# Editing a nanobody against ribosomal-protein-alanine N-acetyltransferase

The target is ribosomal-protein-alanine N-acetyltransferase from Chitinophaga.

Target sequence: MHTDFYPFPSLSTNRLLLRELQLTDDVAIQALRSNADVNTYLERPAAIDLAAARQFITSTNNRFANAEGLYWVITTPSSSQLMGTICLWNYQPADGSVEIGYELMPKYQRQGFMQEAIAAVITFAFTRIQANVIKAEVDVSNQPSIKALQKHGFTEIPHQRLHEILHFELRNK

Starting nanobody, numbered sequentially along the chain: QVQLQESGGGLVQAGGSLRLSCAVSGITFSPVNMYWYRQAPGKQRELVAIIRLSKSPLYADSAKGRFTISRDNTKNTVYLQMDNLKPEDTAVYYCNAREGYMAYWGQGTQVTVSS

The predicted pose of the binder on its target:
Amino acid sequence: MHTDFYPFPSLSTNRLLLRELQLTDDVAIQALRSNADVNTYLERPAAIDLAAARQFITSTNNRFANAEGLYWVITTPSSSQLMGTICLWNYQPADGSVEIGYELMPKYQRQGFMQEAIAAVITFAFTRIQANVIKAEVDVSNQPSIKALQKHGFTEIPHQRLHEILHFELRNK
Amino acid sequence: QVQLQESGGGLVQAGGSLRLSCAVSGITFSPVNMYWYRQAPGKQRELVAIIRLSKSPLYADSAKGRFTISRDNTKNTVYLQMDNLKPEDTAVYYCNAREGYMAYWGQGTQVTVSS
């Protein structure tokens, strides 16, 4: 796997610009991570303050600097407004695996934006990182995410350990 | 910044017990989920247990009934109590913290179970 990318590898799609997280995103990150609809299936604090949002951004940038993850802000070419985020994280070089995670503000949902972002990040993971497999963990009740993963060809790993969490994978080729 | 330190590994006879600890520092938020993984020689890393912020812990089938995950939020420490140990439990045990889409790993602690 190739995990060291300098400068940060921004991605472009038909409608989207996936860019690096910046300290000026602090209010938007606070709003995203404090949104009740976004947090429906995530086990994290119901709300965070601005200092916590800035700490999240700093920690995320440090993980990029250490080649331990890539965290994109979803925007458009004409606007820097944060629509959501998508990331590759939890790298396991020994088996060539990465994990994908993503969030989208409610007003941008069901418009194909997340599908478009997922497609771009899958391509990056297989061509630039050269990962063997992309993994995802999803709450069994999170039907929107399950459907999104299945649409991109992810298949459930039959795993007997956990009935509340589904494990999906997409293998390269 | 973020540091996870495992301890409590060692050599133990089959049927014995060990208590692993994982001290977490450098996070302004408490981790939402804490995980124990293990990796035996020549095998893939496997999940052992998850302790979640607001839901009951989850265990792999190989750990159910023998292992107990717990946390002490005043010490930012997660524990894995391992009872009735078997030679098959021999592995390096890793602590993992996940908060959102950020993952942090410890260096691992060796557990060796002699028959």

None of these binders has been made or tested; all structures and binding effects are predictions.

## R98N and Y101V

In the binder's CDR3, R98 forms salt bridges with target E99 and E137, while Y101 lies against target C87, W89, G101 and E103. What happens to predicted affinity when R98N and Y101V are introduced?

Result: It falls sharply.

No reliable binding pose emerges. Losing a positive charge and an aromatic ring probably weakens the anchoring, though their effects cannot be separated.

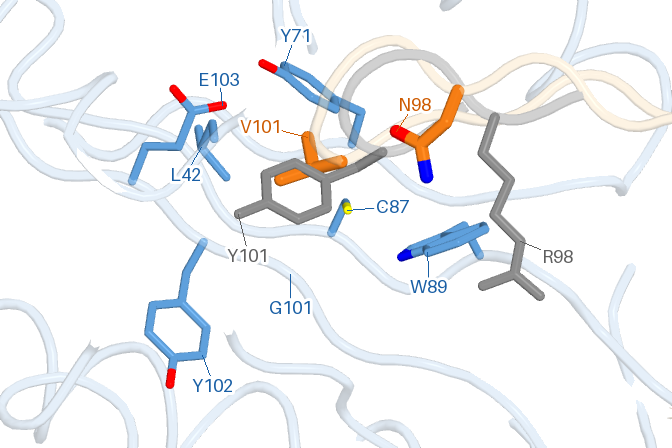
Y101V and R98N near target C87, W89 and E103, with old side chains gray, new ones orange and target residues blue. Each close-up shows one of several predicted models, with close polar atoms joined by dashes; the description keeps to bonds found in a majority of the models.

## T28V and I50L

Binder T28 in CDR1 rests on target Q55, and I50 in CDR2 grazes target L162 and I165. T28V with I50L would impair recognition: true?

Result: Not true; predicted recognition stays about steady.

Binder V28 only brushes target Q55, and L50 has no lasting contact, suggesting that neither position contributes much here. The parent sequence is unchanged.

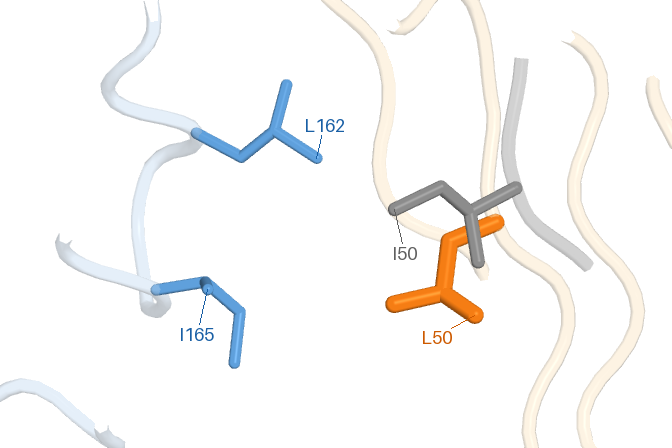
I50L beside target L162 and I165.

## S54G and L58F

In CDR2, binder S54 hydrogen-bonds to target E43, and L58 sits against target L162 and I165. Is binding better after S54G and L58F, or not?

Result: It is predicted to be worse.

The complex cannot be placed confidently. Glycine removes a hydroxyl and loosens the loop, while phenylalanine may fit poorly in leucine's place.

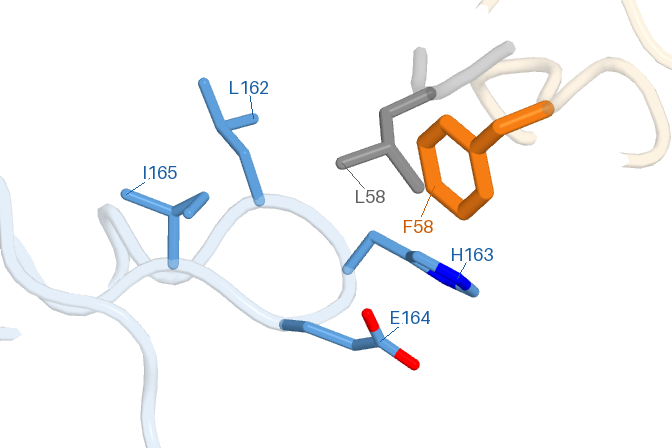
L58F beside target L162, H163, E164 and I165.

## G100D and M102Q

In CDR3, binder G100 barely reaches target R33 and W89, while M102 lies against target F56, S59 and R63. Does the G100D, M102Q variant bind more or less avidly than the parent sequence?

Result: More avidly, by prediction.

Binder D100 forms salt bridges with target R33 and R44 and touches F56, although it approaches the like-charged E103. Binder Q102 keeps the contacts with target F56 and R63 and hydrogen-bonds to T60. The added polar pairings plausibly help, and both edits enter the parent sequence.

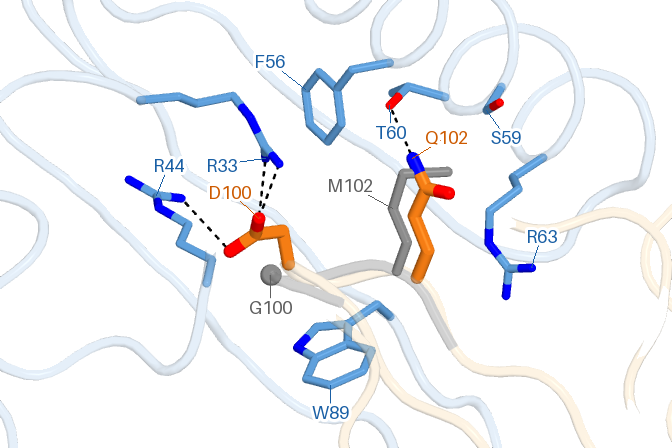
G100D and M102Q among target R33, R44, F56, T60 and R63.

## D100S

Binder D100 now pairs with target R33 and R44. What does D100S do to predicted affinity?

Result: Affinity holds about steady.

Serine hydrogen-bonds to target R33 and still touches F56. A small polar group seems sufficient, perhaps because losing the salt bridges also relieves repulsion from target E103. The parent sequence keeps D100.

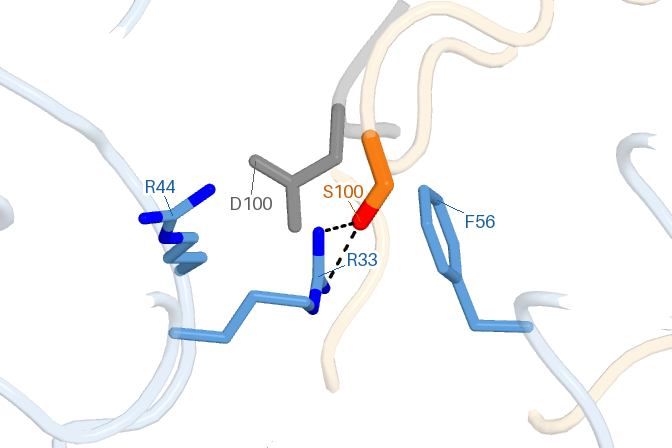
D100S near target R33, R44 and F56.

## N33T, L53T and R98K

Binder N33 in CDR1 skims target E43, the backbone of L53 in CDR2 hydrogen-bonds to it, and R98 bridges target E99 and E137. Would N33T, L53T and R98K together impair recognition?

Result: No; predicted recognition is about the same.

All three positions keep their contacts, though binder Q102 loses its bond to target T60. Lysine preserves the charge, and a backbone bond needs no particular side chain, which may explain the tolerance. The variant is not adopted.

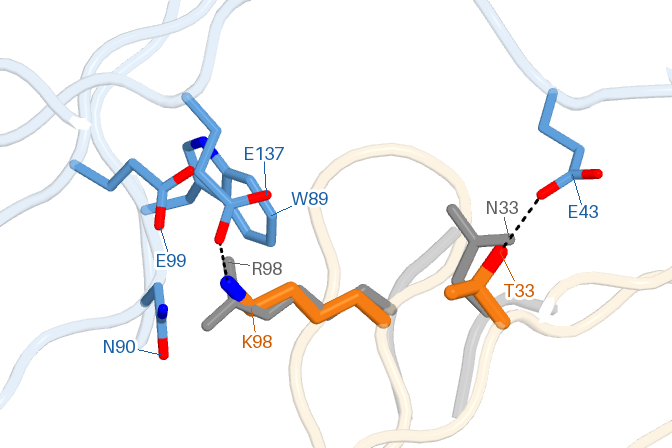
R98K and N33T with target E43, W89, E99 and E137.

## R52S, K55Y and A103Y

In CDR2, binder R52 and K55 form salt bridges with target E164 and D139, respectively. In CDR3, A103 sits against target W89 and N90, its backbone bonded to R63. Do R52S, K55Y and A103Y make binding better?

Result: No, modelled binding is far worse.

No dependable pose is found. The cause could be the lost positive charges, crowding where tyrosine replaces alanine, or both.

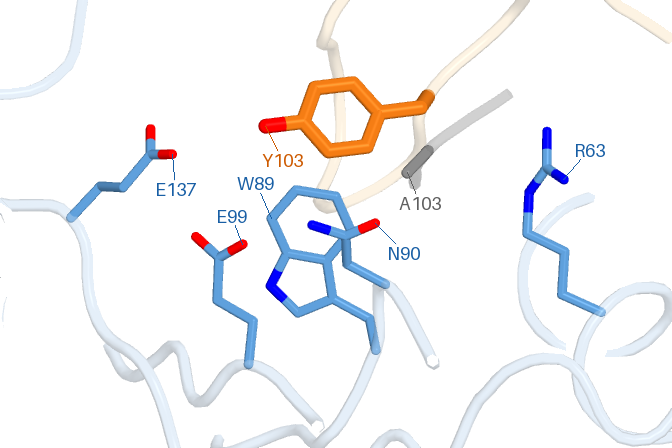
A103Y near target R63, W89 and N90.

## P31L, N33T and R98K

Binder P31 in CDR1 rests on target P45, N33 grazes target E43, and R98 pairs with target E99 and E137. With P31L, N33T and R98K, is the target bound more or less avidly?

Result: More avidly, the prediction says.

These contacts persist, and binder L58 also reaches target E164. It did so in the level variant with L53T too, so contacts do not explain the gain. Replacing proline may let CDR1 settle differently, but P31L is never tried alone. All three edits join the parent sequence.

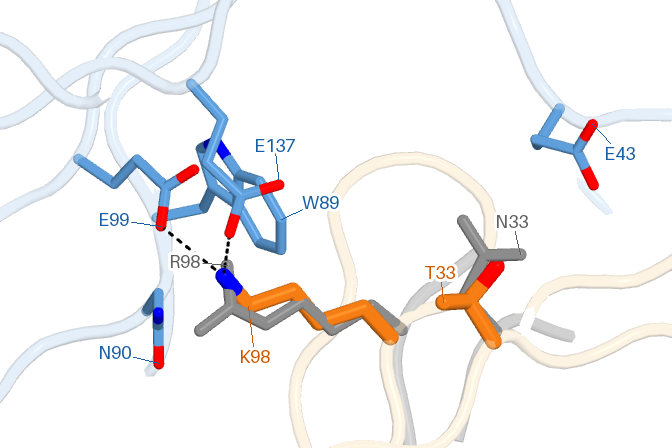
R98K and N33T near target E43, W89, E99 and E137.

## L58H, Y101H and A103V

Binder L58 lies against target L162, E164 and I165. Binder Y101 nestles among target Y71, C87, W89 and G101 and hydrogen-bonds to E103, while A103 meets target W89 and N90. How does affinity respond to L58H, Y101H and A103V?

Result: Predicted affinity drops steeply.

The model finds no convincing pose. Histidine is more polar than leucine and shorter than tyrosine, and valine is bulkier than alanine; any of these could spoil the fit.

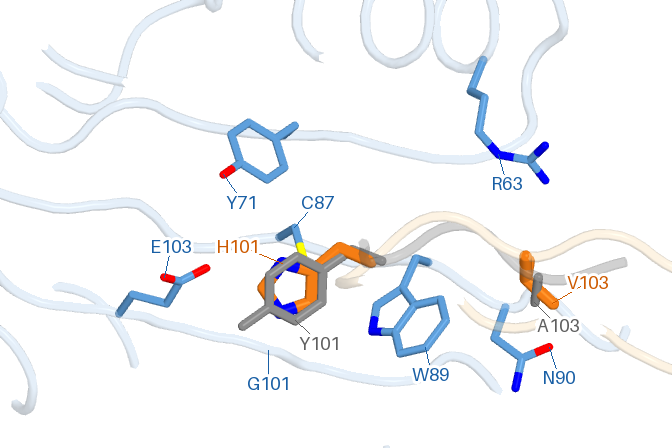
Y101H and A103V among target R63, Y71, W89, N90 and E103.

## E99R

The binder's own E99, in CDR3, makes no steady contact with the target. E99R would impair recognition: true?

Result: Not true; recognition is predicted to improve.

Arginine makes no steady contact either, so direct interactions offer no explanation. The charge reversal might suit the target's acidic residues at a distance, or alter the loop's shape. E99R enters the parent sequence.

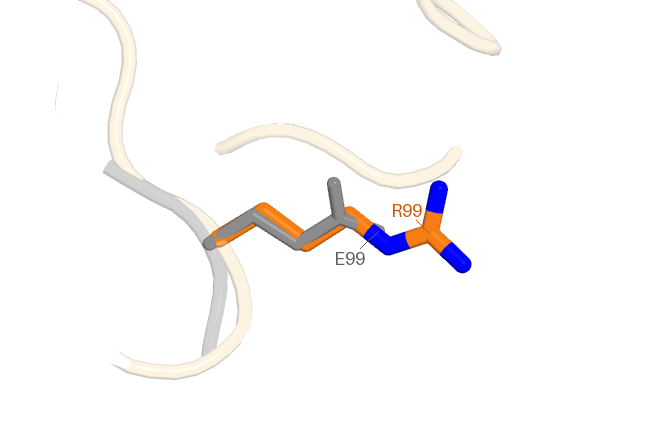
E99R, with no target residue close enough to be drawn.

## L53T and K55R

Binder L53 touches target E43 and bonds to it through the backbone, while K55 now only brushes it. Is binding better after L53T and K55R, or not?

Result: Not better; predicted binding is essentially unchanged.

Binder T53 hydrogen-bonds to target E43, and R55 forms salt bridges with target E43, D139 and E164. These bridges may gain little over the interactions with water that they replace. Neither edit is kept.

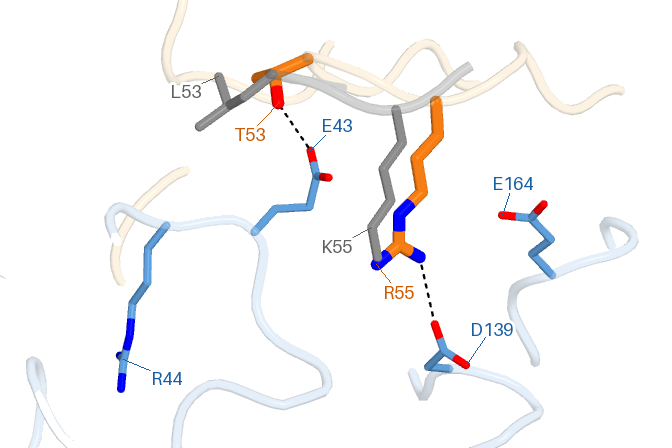
K55R and L53T near target E43, D139 and E164.

## Y35W, Y59M and Q102W

Binder Y35 in CDR1 grazes target E137, Y59 in CDR2 grazes target L162, and Q102 leans on target R63. Does the Y35W, Y59M, Q102W variant bind more or less avidly than the parent sequence?

Result: Less avidly, as modelled.

Binder W35 presses on target E137, M59 still barely reaches target L162, and W102 spreads over target T60, R63 and G69. However, binder K98 loses its bridge to target E99, and K64 its hydrogen bond to target H163. The larger rings may displace useful contacts.

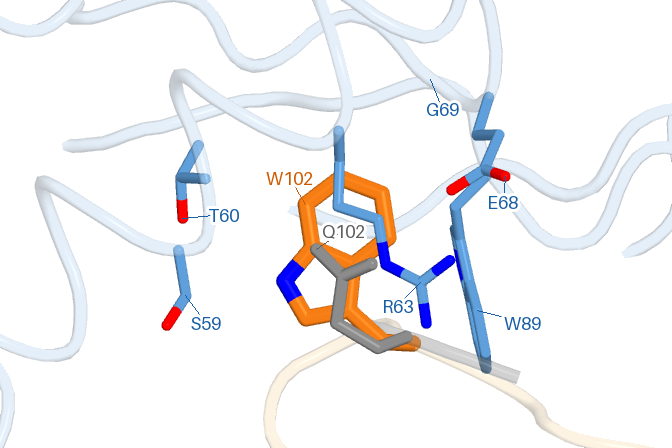
Q102W near target T60, R63 and G69.

## L58F and Y101V

Binder L58 covers target L162, E164 and I165, and Y101 sits beside target W89, bonded to E103. What happens to affinity with L58F and Y101V?

Result: It is predicted to fall sharply.

Binder F58 shifts onto target H163, which loses its bond to binder K64. Binder V101 touches target F56, Y71, C87 and W89, but no longer G101 or E103. Valine seems too short for this site and lacks a hydroxyl, though L58F may share the blame.

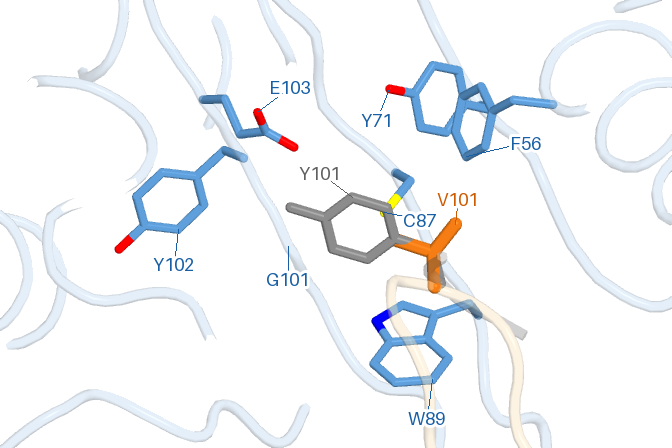
Y101V among target F56, Y71, C87, W89 and E103.

## Y35R, L58W and Y101I

Binder Y35 skims target E137, L58 rests on the target's L162 loop, and Y101 reaches along the target's strands to E103. Would Y35R, L58W and Y101I impair recognition?

Result: Yes, severely, according to the prediction.

No trustworthy pose emerges. Isoleucine cannot reproduce tyrosine's ring or hydrogen bond, and tryptophan may be oversized; arginine's part is unclear.

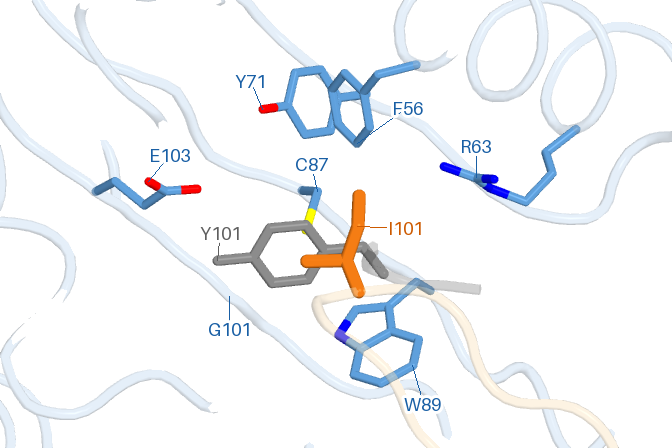
Y101I near target Y71, C87, W89 and E103.

## Y35F, Y59W and Q102I

Binder Y35 and Y59 lightly touch target E137 and L162, respectively, and Q102 rests against target R63. Is binding better after Y35F, Y59W and Q102I?

Result: No, it is predicted to be far worse.

Binder F35 and W59 remain marginal contacts, and I102 still meets target R63. The contacts do not account for so large a loss.

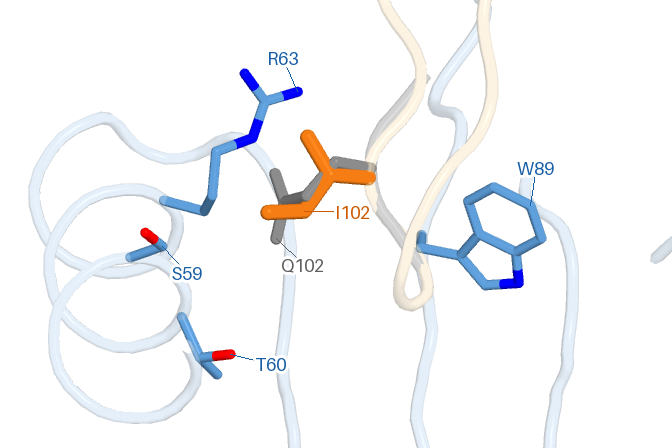
Q102I beside target S59, T60, R63 and W89.

## What this target wants

The best design carries P31L, N33T, R98K, E99R, G100D and M102Q. Its predicted binding is far better than the starting nanobody's, with moderate confidence in the interface.

Its sequence: QVQLQESGGGLVQAGGSLRLSCAVSGITFSLVTMYWYRQAPGKQRELVAIIRLSKSPLYADSAKGRFTISRDNTKNTVYLQMDNLKPEDTAVYYCNAKRDYQAYWGQGTQVTVSS

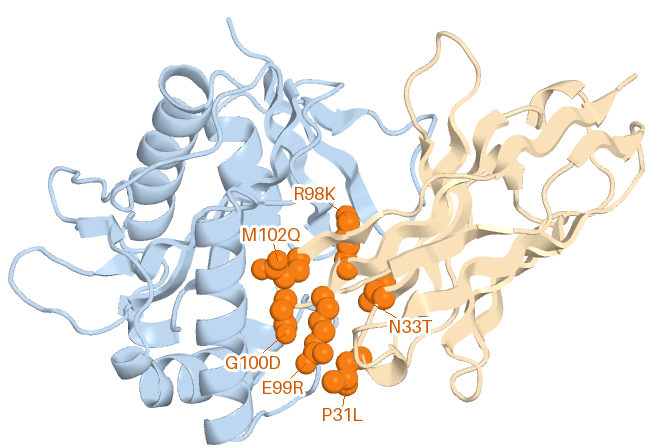
The whole final complex, with the target pale blue, the binder pale orange and the changed side chains as orange spheres.

The predictions favor an interface centered on the binder's CDR3: tyrosine at 101 against target Y71, C87, W89 and E103, lysine or arginine at 98 facing target E99 and E137, and aspartate or serine at 100 facing target R33. They also favor arginine over glutamate at binder 99, despite its lack of contacts. Binder Q102 and the small A103 meet target R63, and framework W105 bonds to target N90.

In CDR2, the predictions favor keeping L58 against target L162 and I165, and the positive R52 beside target E164. Binder positions 28, 50 and 53 appear to tolerate modest changes.

The predictions disfavor variants that replace binder Y101, put rings at 58, enlarge 103, or alter 35, 59 and 102 together. Those edits all come in combinations, so each individual warning is an inference.